Engineer: What surface of the target does the binder cover?

Analyst: The target is a CBS domain-containing protein from Ruania. The binder lies across a patch of strands, loops and a short helix, where nonpolar side chains sit among acidic ones. All structures and binding effects here are computed by a prediction model, not measured.

Engineer: The target sequence is: MTTDDAQPLADQTCENPSIGHDEARDRTVGEVMVKRPKTLPLNASVAEAREFFTNPKVLTAVLVEGEEFAGLLDRDTLPDWEPGADSVAVYARTAVPTITPDRPVSDAVELMKGEDLLRLVVLDQDGRTLRGLLCIDHDRTGFCQGS

The starting design, a 63-residue minibinder, is: SERERRALERRLRRAKAHLRRIQRDLRRLLRQGPAAAVEINVDRLVIKVLKQEIAEIEEALRQ

Predicted starting complex, target first:
Amino acid sequence: MTTDDAQPLADQTCENPSIGHDEARDRTVGEVMVKRPKTLPLNASVAEAREFFTNPKVLTAVLVEGEEFAGLLDRDTLPDWEPGADSVAVYARTAVPTITPDRPVSDAVELMKGEDLLRLVVLDQDGRTLRGLLCIDHDRTGFCQGS
Amino acid sequence: SERERRALERRLRRAKAHLRRIQRDLRRLLRQGPAAAVEINVDRLVIKVLKQEIAEIEEALRQ
């Protein structure tokens, strides 16, 4: 363990949930989500994305343009042969479920279970601005918070 | 160098092909209406980034 115990940005792997399912039940998505998920700019190069994915447990990056959500980049869809100078923008996965931070965690859980998701993108009411990422552990016992 | 120039030309061709594909996808999404609002916004951002990349490559090729 590092000398600083603050690992909120790195806990997108969500191996050690910080809030249990029962405790989260009465909270909003905004209270439970990772508020500062790790992101890549939409104009990041393939080489930069490969550096982002050097941690083998990181399977997906949130892409942004400024504060706007610009899709998800999955490690598995980034081809090993793709030239490193090209931008990642064309690999953005756009058809993803989203939720707003004011919704109850129970709504998010239902959506994540129905779509078989461990991560749910949280956007502002405008449907564009990235507010955070809701992260549940593999066994669906709790959530990781980044704040 | 000639090697660098050929690499830029290949990159330019790829970027232009992707731009056409994303523009086609955006036209399809616009016909689907408001249910595709998030996808539409992301496609617009991708188009912006691709157009900027193309302009940068074209400037580099002008040297």

In the first candidate, what does Arg21Met do?

Analyst: Arg21, on the binder's first helix, only grazes target Val90. Predicted binding is about the same. Methionine finds no lasting contact, so this position probably contributes little.

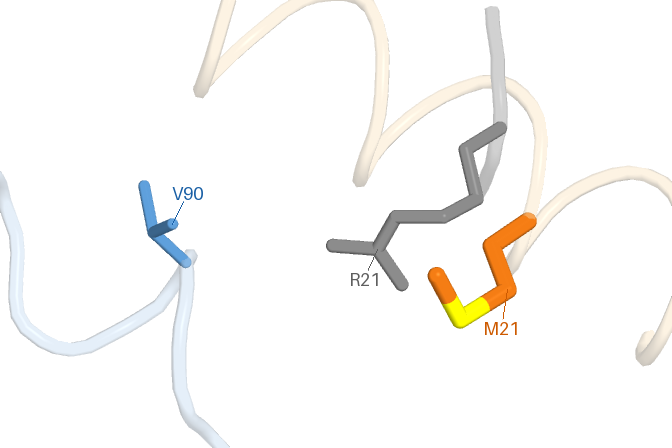
Arg21Met near target Val90, with the old side chain gray, the new one orange and target residues blue. Here and below, any dashes link polar atoms that lie close in one sampled model; the text counts only contacts that most of the models share.

Engineer: What about Val38Tyr, on the second helix?

Analyst: Val38 rests against target Phe69 and Leu123. The calculation strongly disfavors the mutation, and the model cannot place the binder reliably. The aromatic ring is probably too large for the space valine fills.

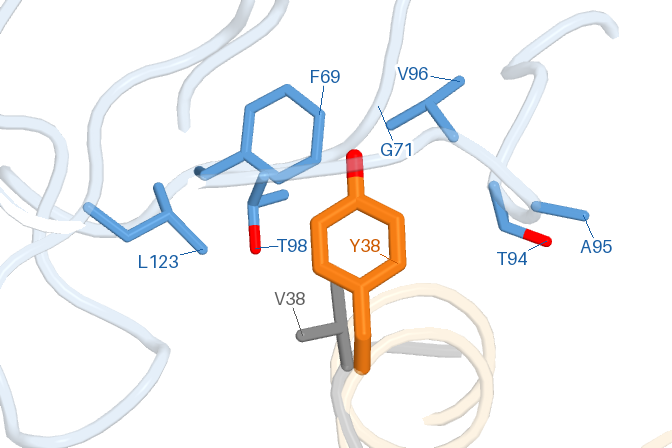
Val38Tyr, with the designs superimposed, among target residues including Phe69, Thr94 and Leu123.

Engineer: And Asn41His?

Analyst: Asn41, on the same helix, hydrogen-bonds to target Glu68 and leans on Arg128. This candidate is a poorer predicted binder. Histidine keeps both contacts, but binder Val38 shifts from target Phe69 and Leu123 to Gly127, binder Lys48 loses its salt bridge to target Glu65, and binder Asp43 gains a hydrogen bond to target Thr94. The bulkier ring may nudge the helix out of place.

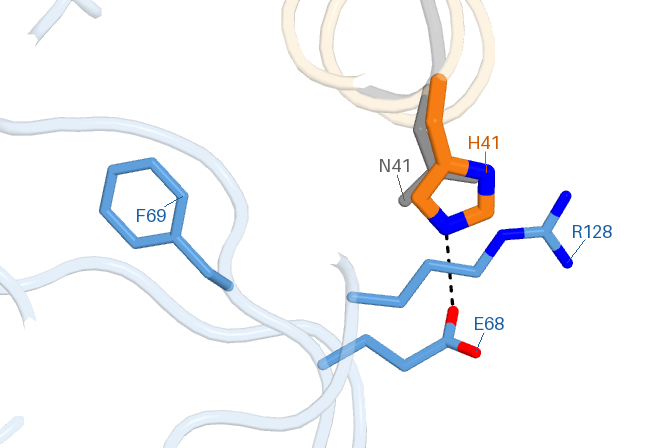
Asn41His beside target Glu68, Phe69 and Arg128.

Engineer: How does Leu45Met fare?

Analyst: Leu45, midway along the second helix, lies against target Glu65 and Ala70. The result is a far poorer predicted binder. It adopts a different pose, with methionine on target Met112, Lys113 and Ile136. The contacts do not explain why so mild a substitution moves it.

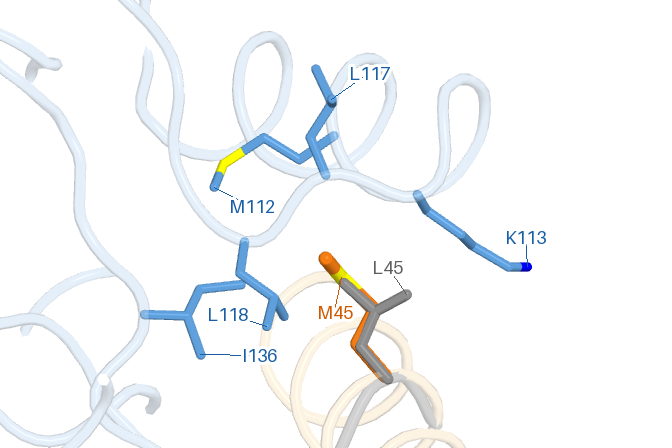
Leu45Met, with the designs superimposed, near target residues including Met112, Lys113 and Ile136.

Engineer: What happens with Leu50Gly?

Analyst: Leu50, further along that helix, touches target Val90. The calculation is essentially indifferent. Glycine makes no stable contact, and other contacts reshuffle, with binder His18 reaching target Ala89 and binder Arg11 losing its salt bridge to target Asp86. The leucine appears dispensable.

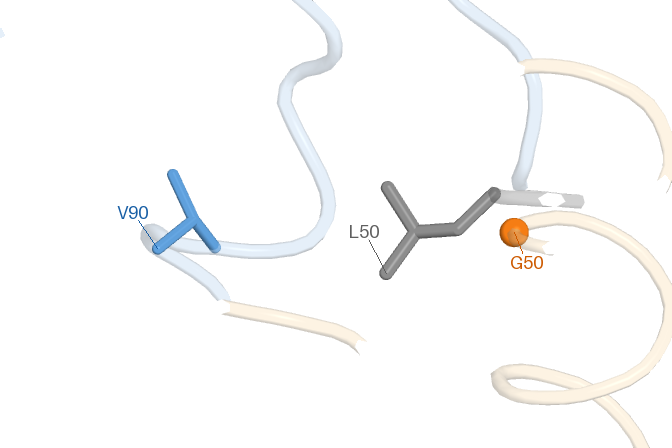
Leu50Gly near target Val90.

Engineer: And Val46Ala?

Analyst: Val46, a turn earlier, nestles against target Leu42 and Ala89. The mutation is heavily disfavored by the calculation. Alanine hardly reaches Leu42, while binder Lys48 and Leu50 lose their hold on target Glu65 and Val90. This nonpolar spot likely needs more bulk than a methyl group.

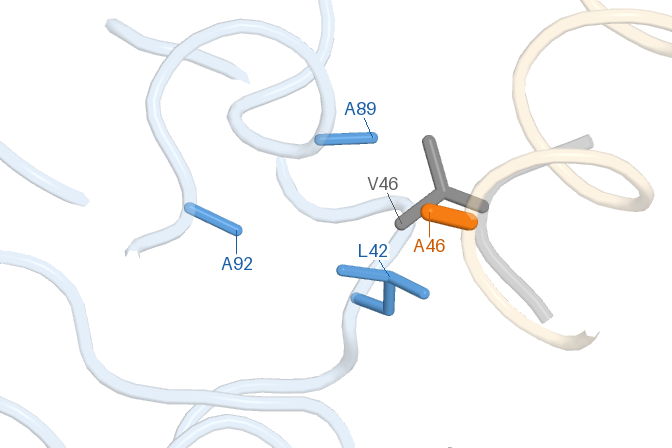
Val46Ala beside target Leu42, Ala89 and Ala92.

Engineer: What does Asp43Leu do?

Analyst: Asp43, also on the second helix, only brushes target Thr94. This candidate is a better predicted binder and becomes the best design so far, so later mutations build on it. Leucine settles against Thr94, binder Glu39 gains a hydrogen bond to that threonine, and binder Val38 reaches target Gly127. A nonpolar side chain probably covers the threonine's methyl group better than a carboxylate, which is costly to shield from water.

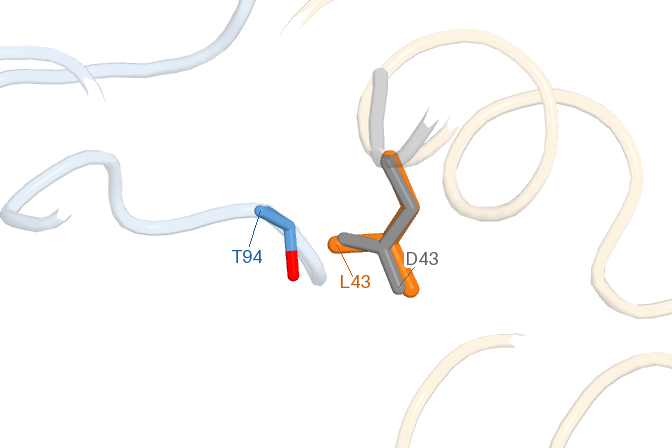
Asp43Leu beside target Thr94.

Engineer: How about Glu39Lys?

Analyst: Besides that hydrogen bond, Glu39 lies along target Thr94 and Ala95. Lysine makes a much poorer predicted binder than the best design so far. No dependable pose emerges, so I can only infer that its charge or shape suits this loop badly.

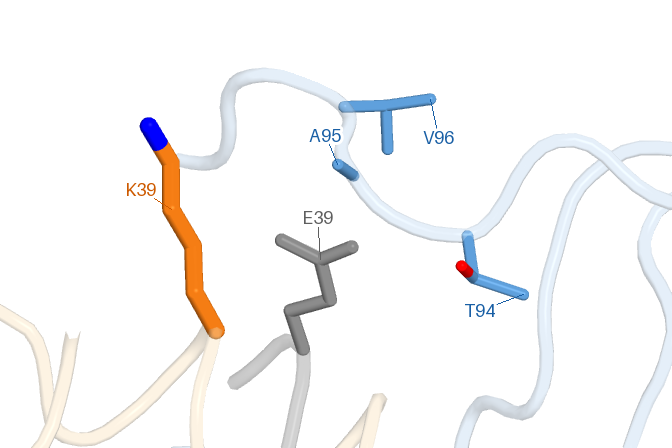
Glu39Lys near target Thr94, Ala95 and Val96.

Engineer: And Arg3Glu?

Analyst: Arg3, at the start of the first helix, has no lasting contact with the target. The calculation shows no real preference. Glutamate makes no contact either, which probably explains why the charge reversal is tolerated.

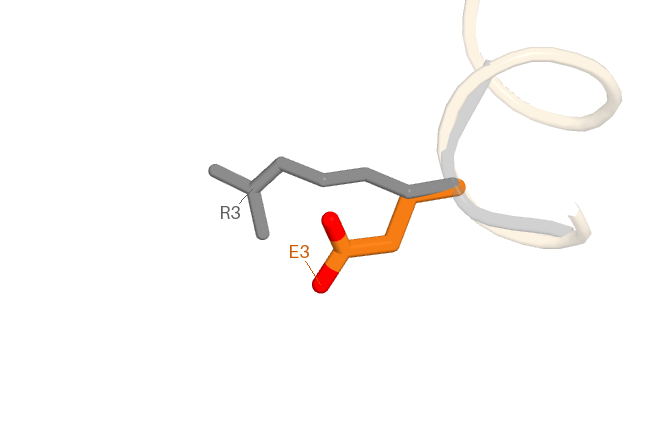
Arg3Glu, with no target residue near enough to draw.

Engineer: What about Ala36Gly?

Analyst: Ala36 sits in the loop between the binder's helices, without a regular target partner. Predicted binding hardly moves. Glycine also stays clear, and the loop seems to accept the extra flexibility.

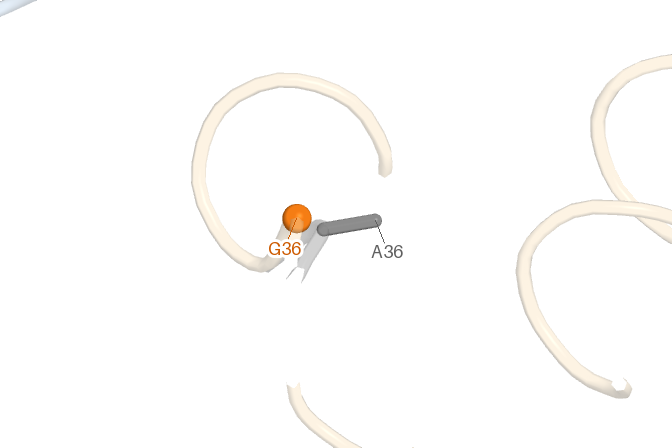
Ala36Gly, with no target residue close enough to show.

Engineer: What does Glu39Asp do?

Analyst: It shortens the side chain that hydrogen-bonds to target Thr94 and covers Thr94 and Ala95. The calculation disfavors it sharply, and the binder's placement becomes uncertain. Since both lysine and aspartate fare badly, negative charge alone is not enough, and the site probably wants glutamate's reach as well.

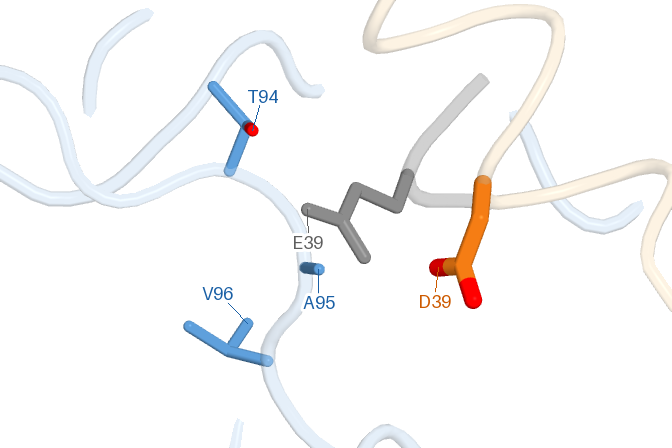
Glu39Asp near target Thr94, Ala95 and Val96.

Engineer: And Ala7Glu?

Analyst: Ala7, early in the first helix, makes no consistent target contact. The candidate is about level with the best design so far in predicted binding. Glutamate just skims target Pro83, apparently too lightly to matter.

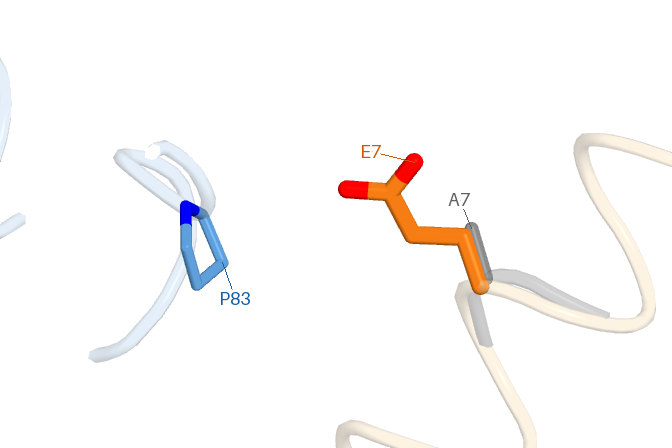
Ala7Glu near target Pro83.

Engineer: How does Glu2Arg fare?

Analyst: Glu2, at the tip of that helix, has no stable partner on the target. The mutation is neither favored nor disfavored. Arginine finds no partner either, so it is likely too remote to exploit the target's acidic residues.

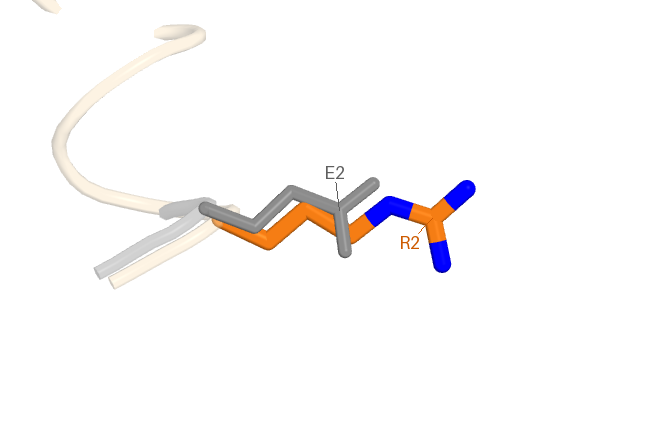
Glu2Arg, with no target residue within drawing range.

Engineer: What about Leu45Lys?

Analyst: This replaces the leucine lying on target Glu65 and Ala70. Predicted binding is little changed. Lysine keeps those contacts and adds packing and a salt bridge with target Glu68, while binder Asn41 loses its hydrogen bond to Glu68 and binder Arg14 leaves target Pro83. Gains and losses may cancel. Lysine is unbranched like methionine, so its charge may be what lets it hold this acidic edge.

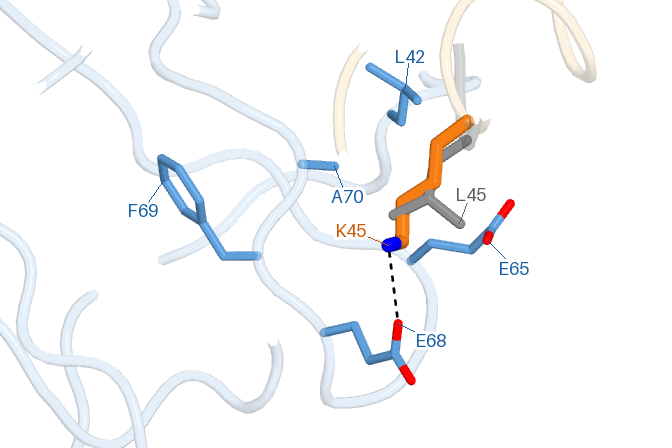
Leu45Lys among target residues including Glu65, Glu68 and Ala70.

Engineer: And Val42His?

Analyst: Binder Val42, on the second helix, is tucked against target Phe69, Ala70 and Thr94. Histidine yields a far poorer predicted binder. The model finds no convincing pose, and the larger, polar ring probably cannot fit this snug site.

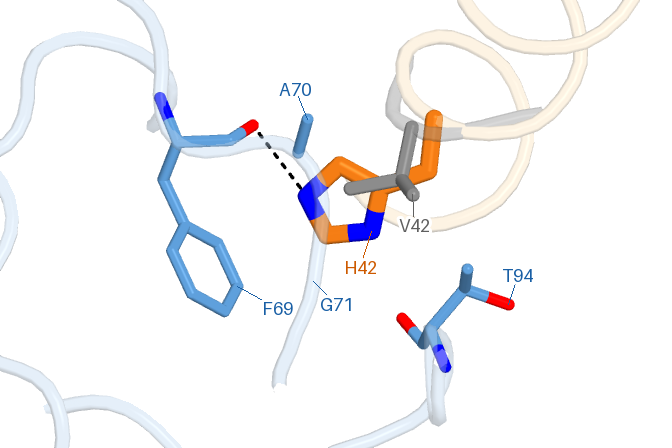
Val42His among target Phe69, Ala70, Gly71 and Thr94.

Engineer: What happens with Val46Phe?

Analyst: Here the valine against target Leu42 and Ala89 becomes aromatic. The calculation rates the two designs about equally. Phenylalanine keeps both contacts and extends to target Ala92 and Thr94. Elsewhere, binder Arg10 replaces Arg11 in a salt bridge to target Asp86, and binder Val38 loses target Phe69. Taken with the alanine result, this suggests the site needs filling but does not reward extra bulk.

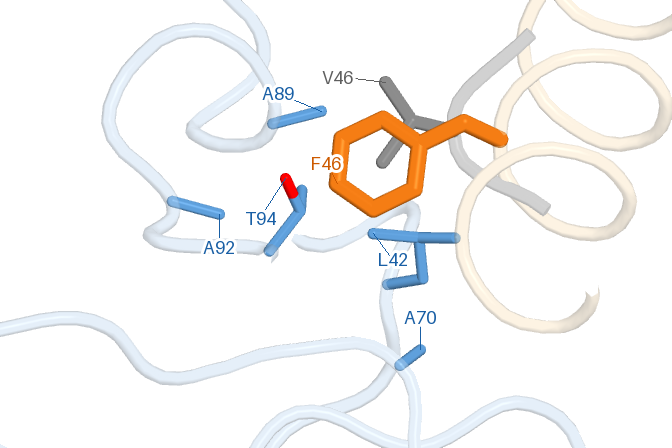
Val46Phe among target residues including Leu42, Ala89, Ala92 and Thr94.

Engineer: And His18Arg?

Analyst: His18, on the first helix, rests on target Val90. The calculation favors this mutation, and it is carried forward. Arginine keeps that packing and hydrogen-bonds to the backbone of target Val90 and Ala92, while binder Leu50 gains target Ala89. Its long side chain likely reaches exposed carbonyls that histidine cannot. That appears to outweigh losing the binder's Arg11 salt bridge to target Asp86, Val38 contact with target Phe69 and Glu39 hydrogen bond to target Thr94.

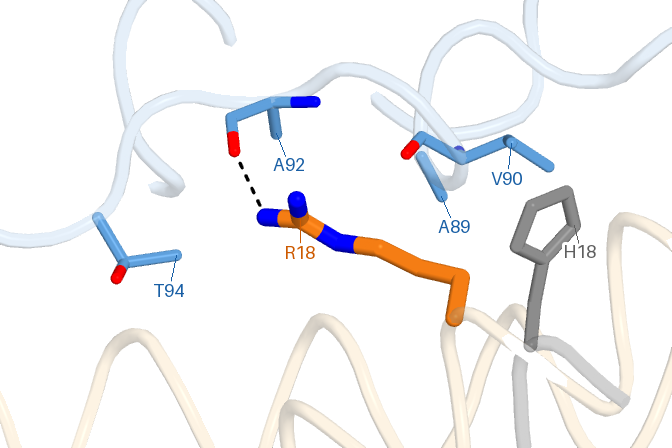
His18Arg beside target Ala89, Val90, Ala92 and Thr94.

Engineer: Which design is best overall?

Analyst: The one with His18Arg+Asp43Leu. It is a far better predicted binder than the start, and its interface is modelled with confidence. Its sequence is: SERERRALERRLRRAKARLRRIQRDLRRLLRQGPAAAVEINVLRLVIKVLKQEIAEIEEALRQ

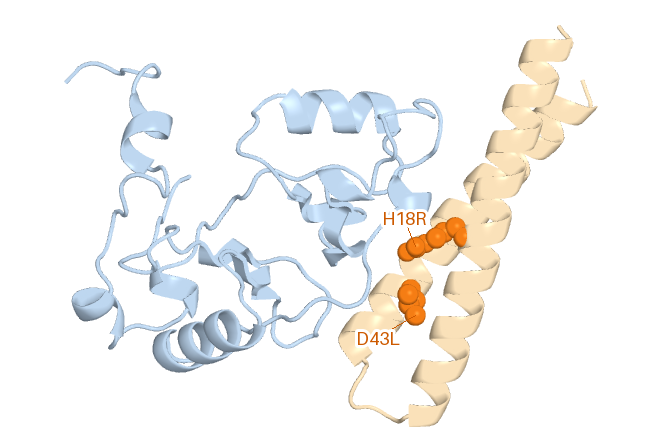
The final complex, with the target pale blue, the binder pale orange and the side chains changed from the start as orange spheres.

Engineer: So what does this target want from a binder?

Analyst: The predictions favor an interface carried mainly by the second helix. They favor compact valines at binder positions 38 and 42, facing target Leu123 and Phe69 respectively, and a nonpolar side chain at least as large as valine at 46, against target Leu42. Along target Thr94, they prefer glutamate at binder position 39, apparently for more than its hydrogen bond, and leucine at 43. Near the acidic edge, asparagine suits 41, and leucine or lysine suits 45. On the first helix, arginine at 18 is favored for reaching the target's backbone, and Arg14 keeps a modelled salt bridge to target Asp86.

The calculations argue against tyrosine at binder position 38, lysine or aspartate at 39, histidine at 41 or 42, methionine at 45 and alanine at 46. Positions 2, 3, 7, 21, 36 and 50 tolerate the mutations tried, with no clear predicted gain.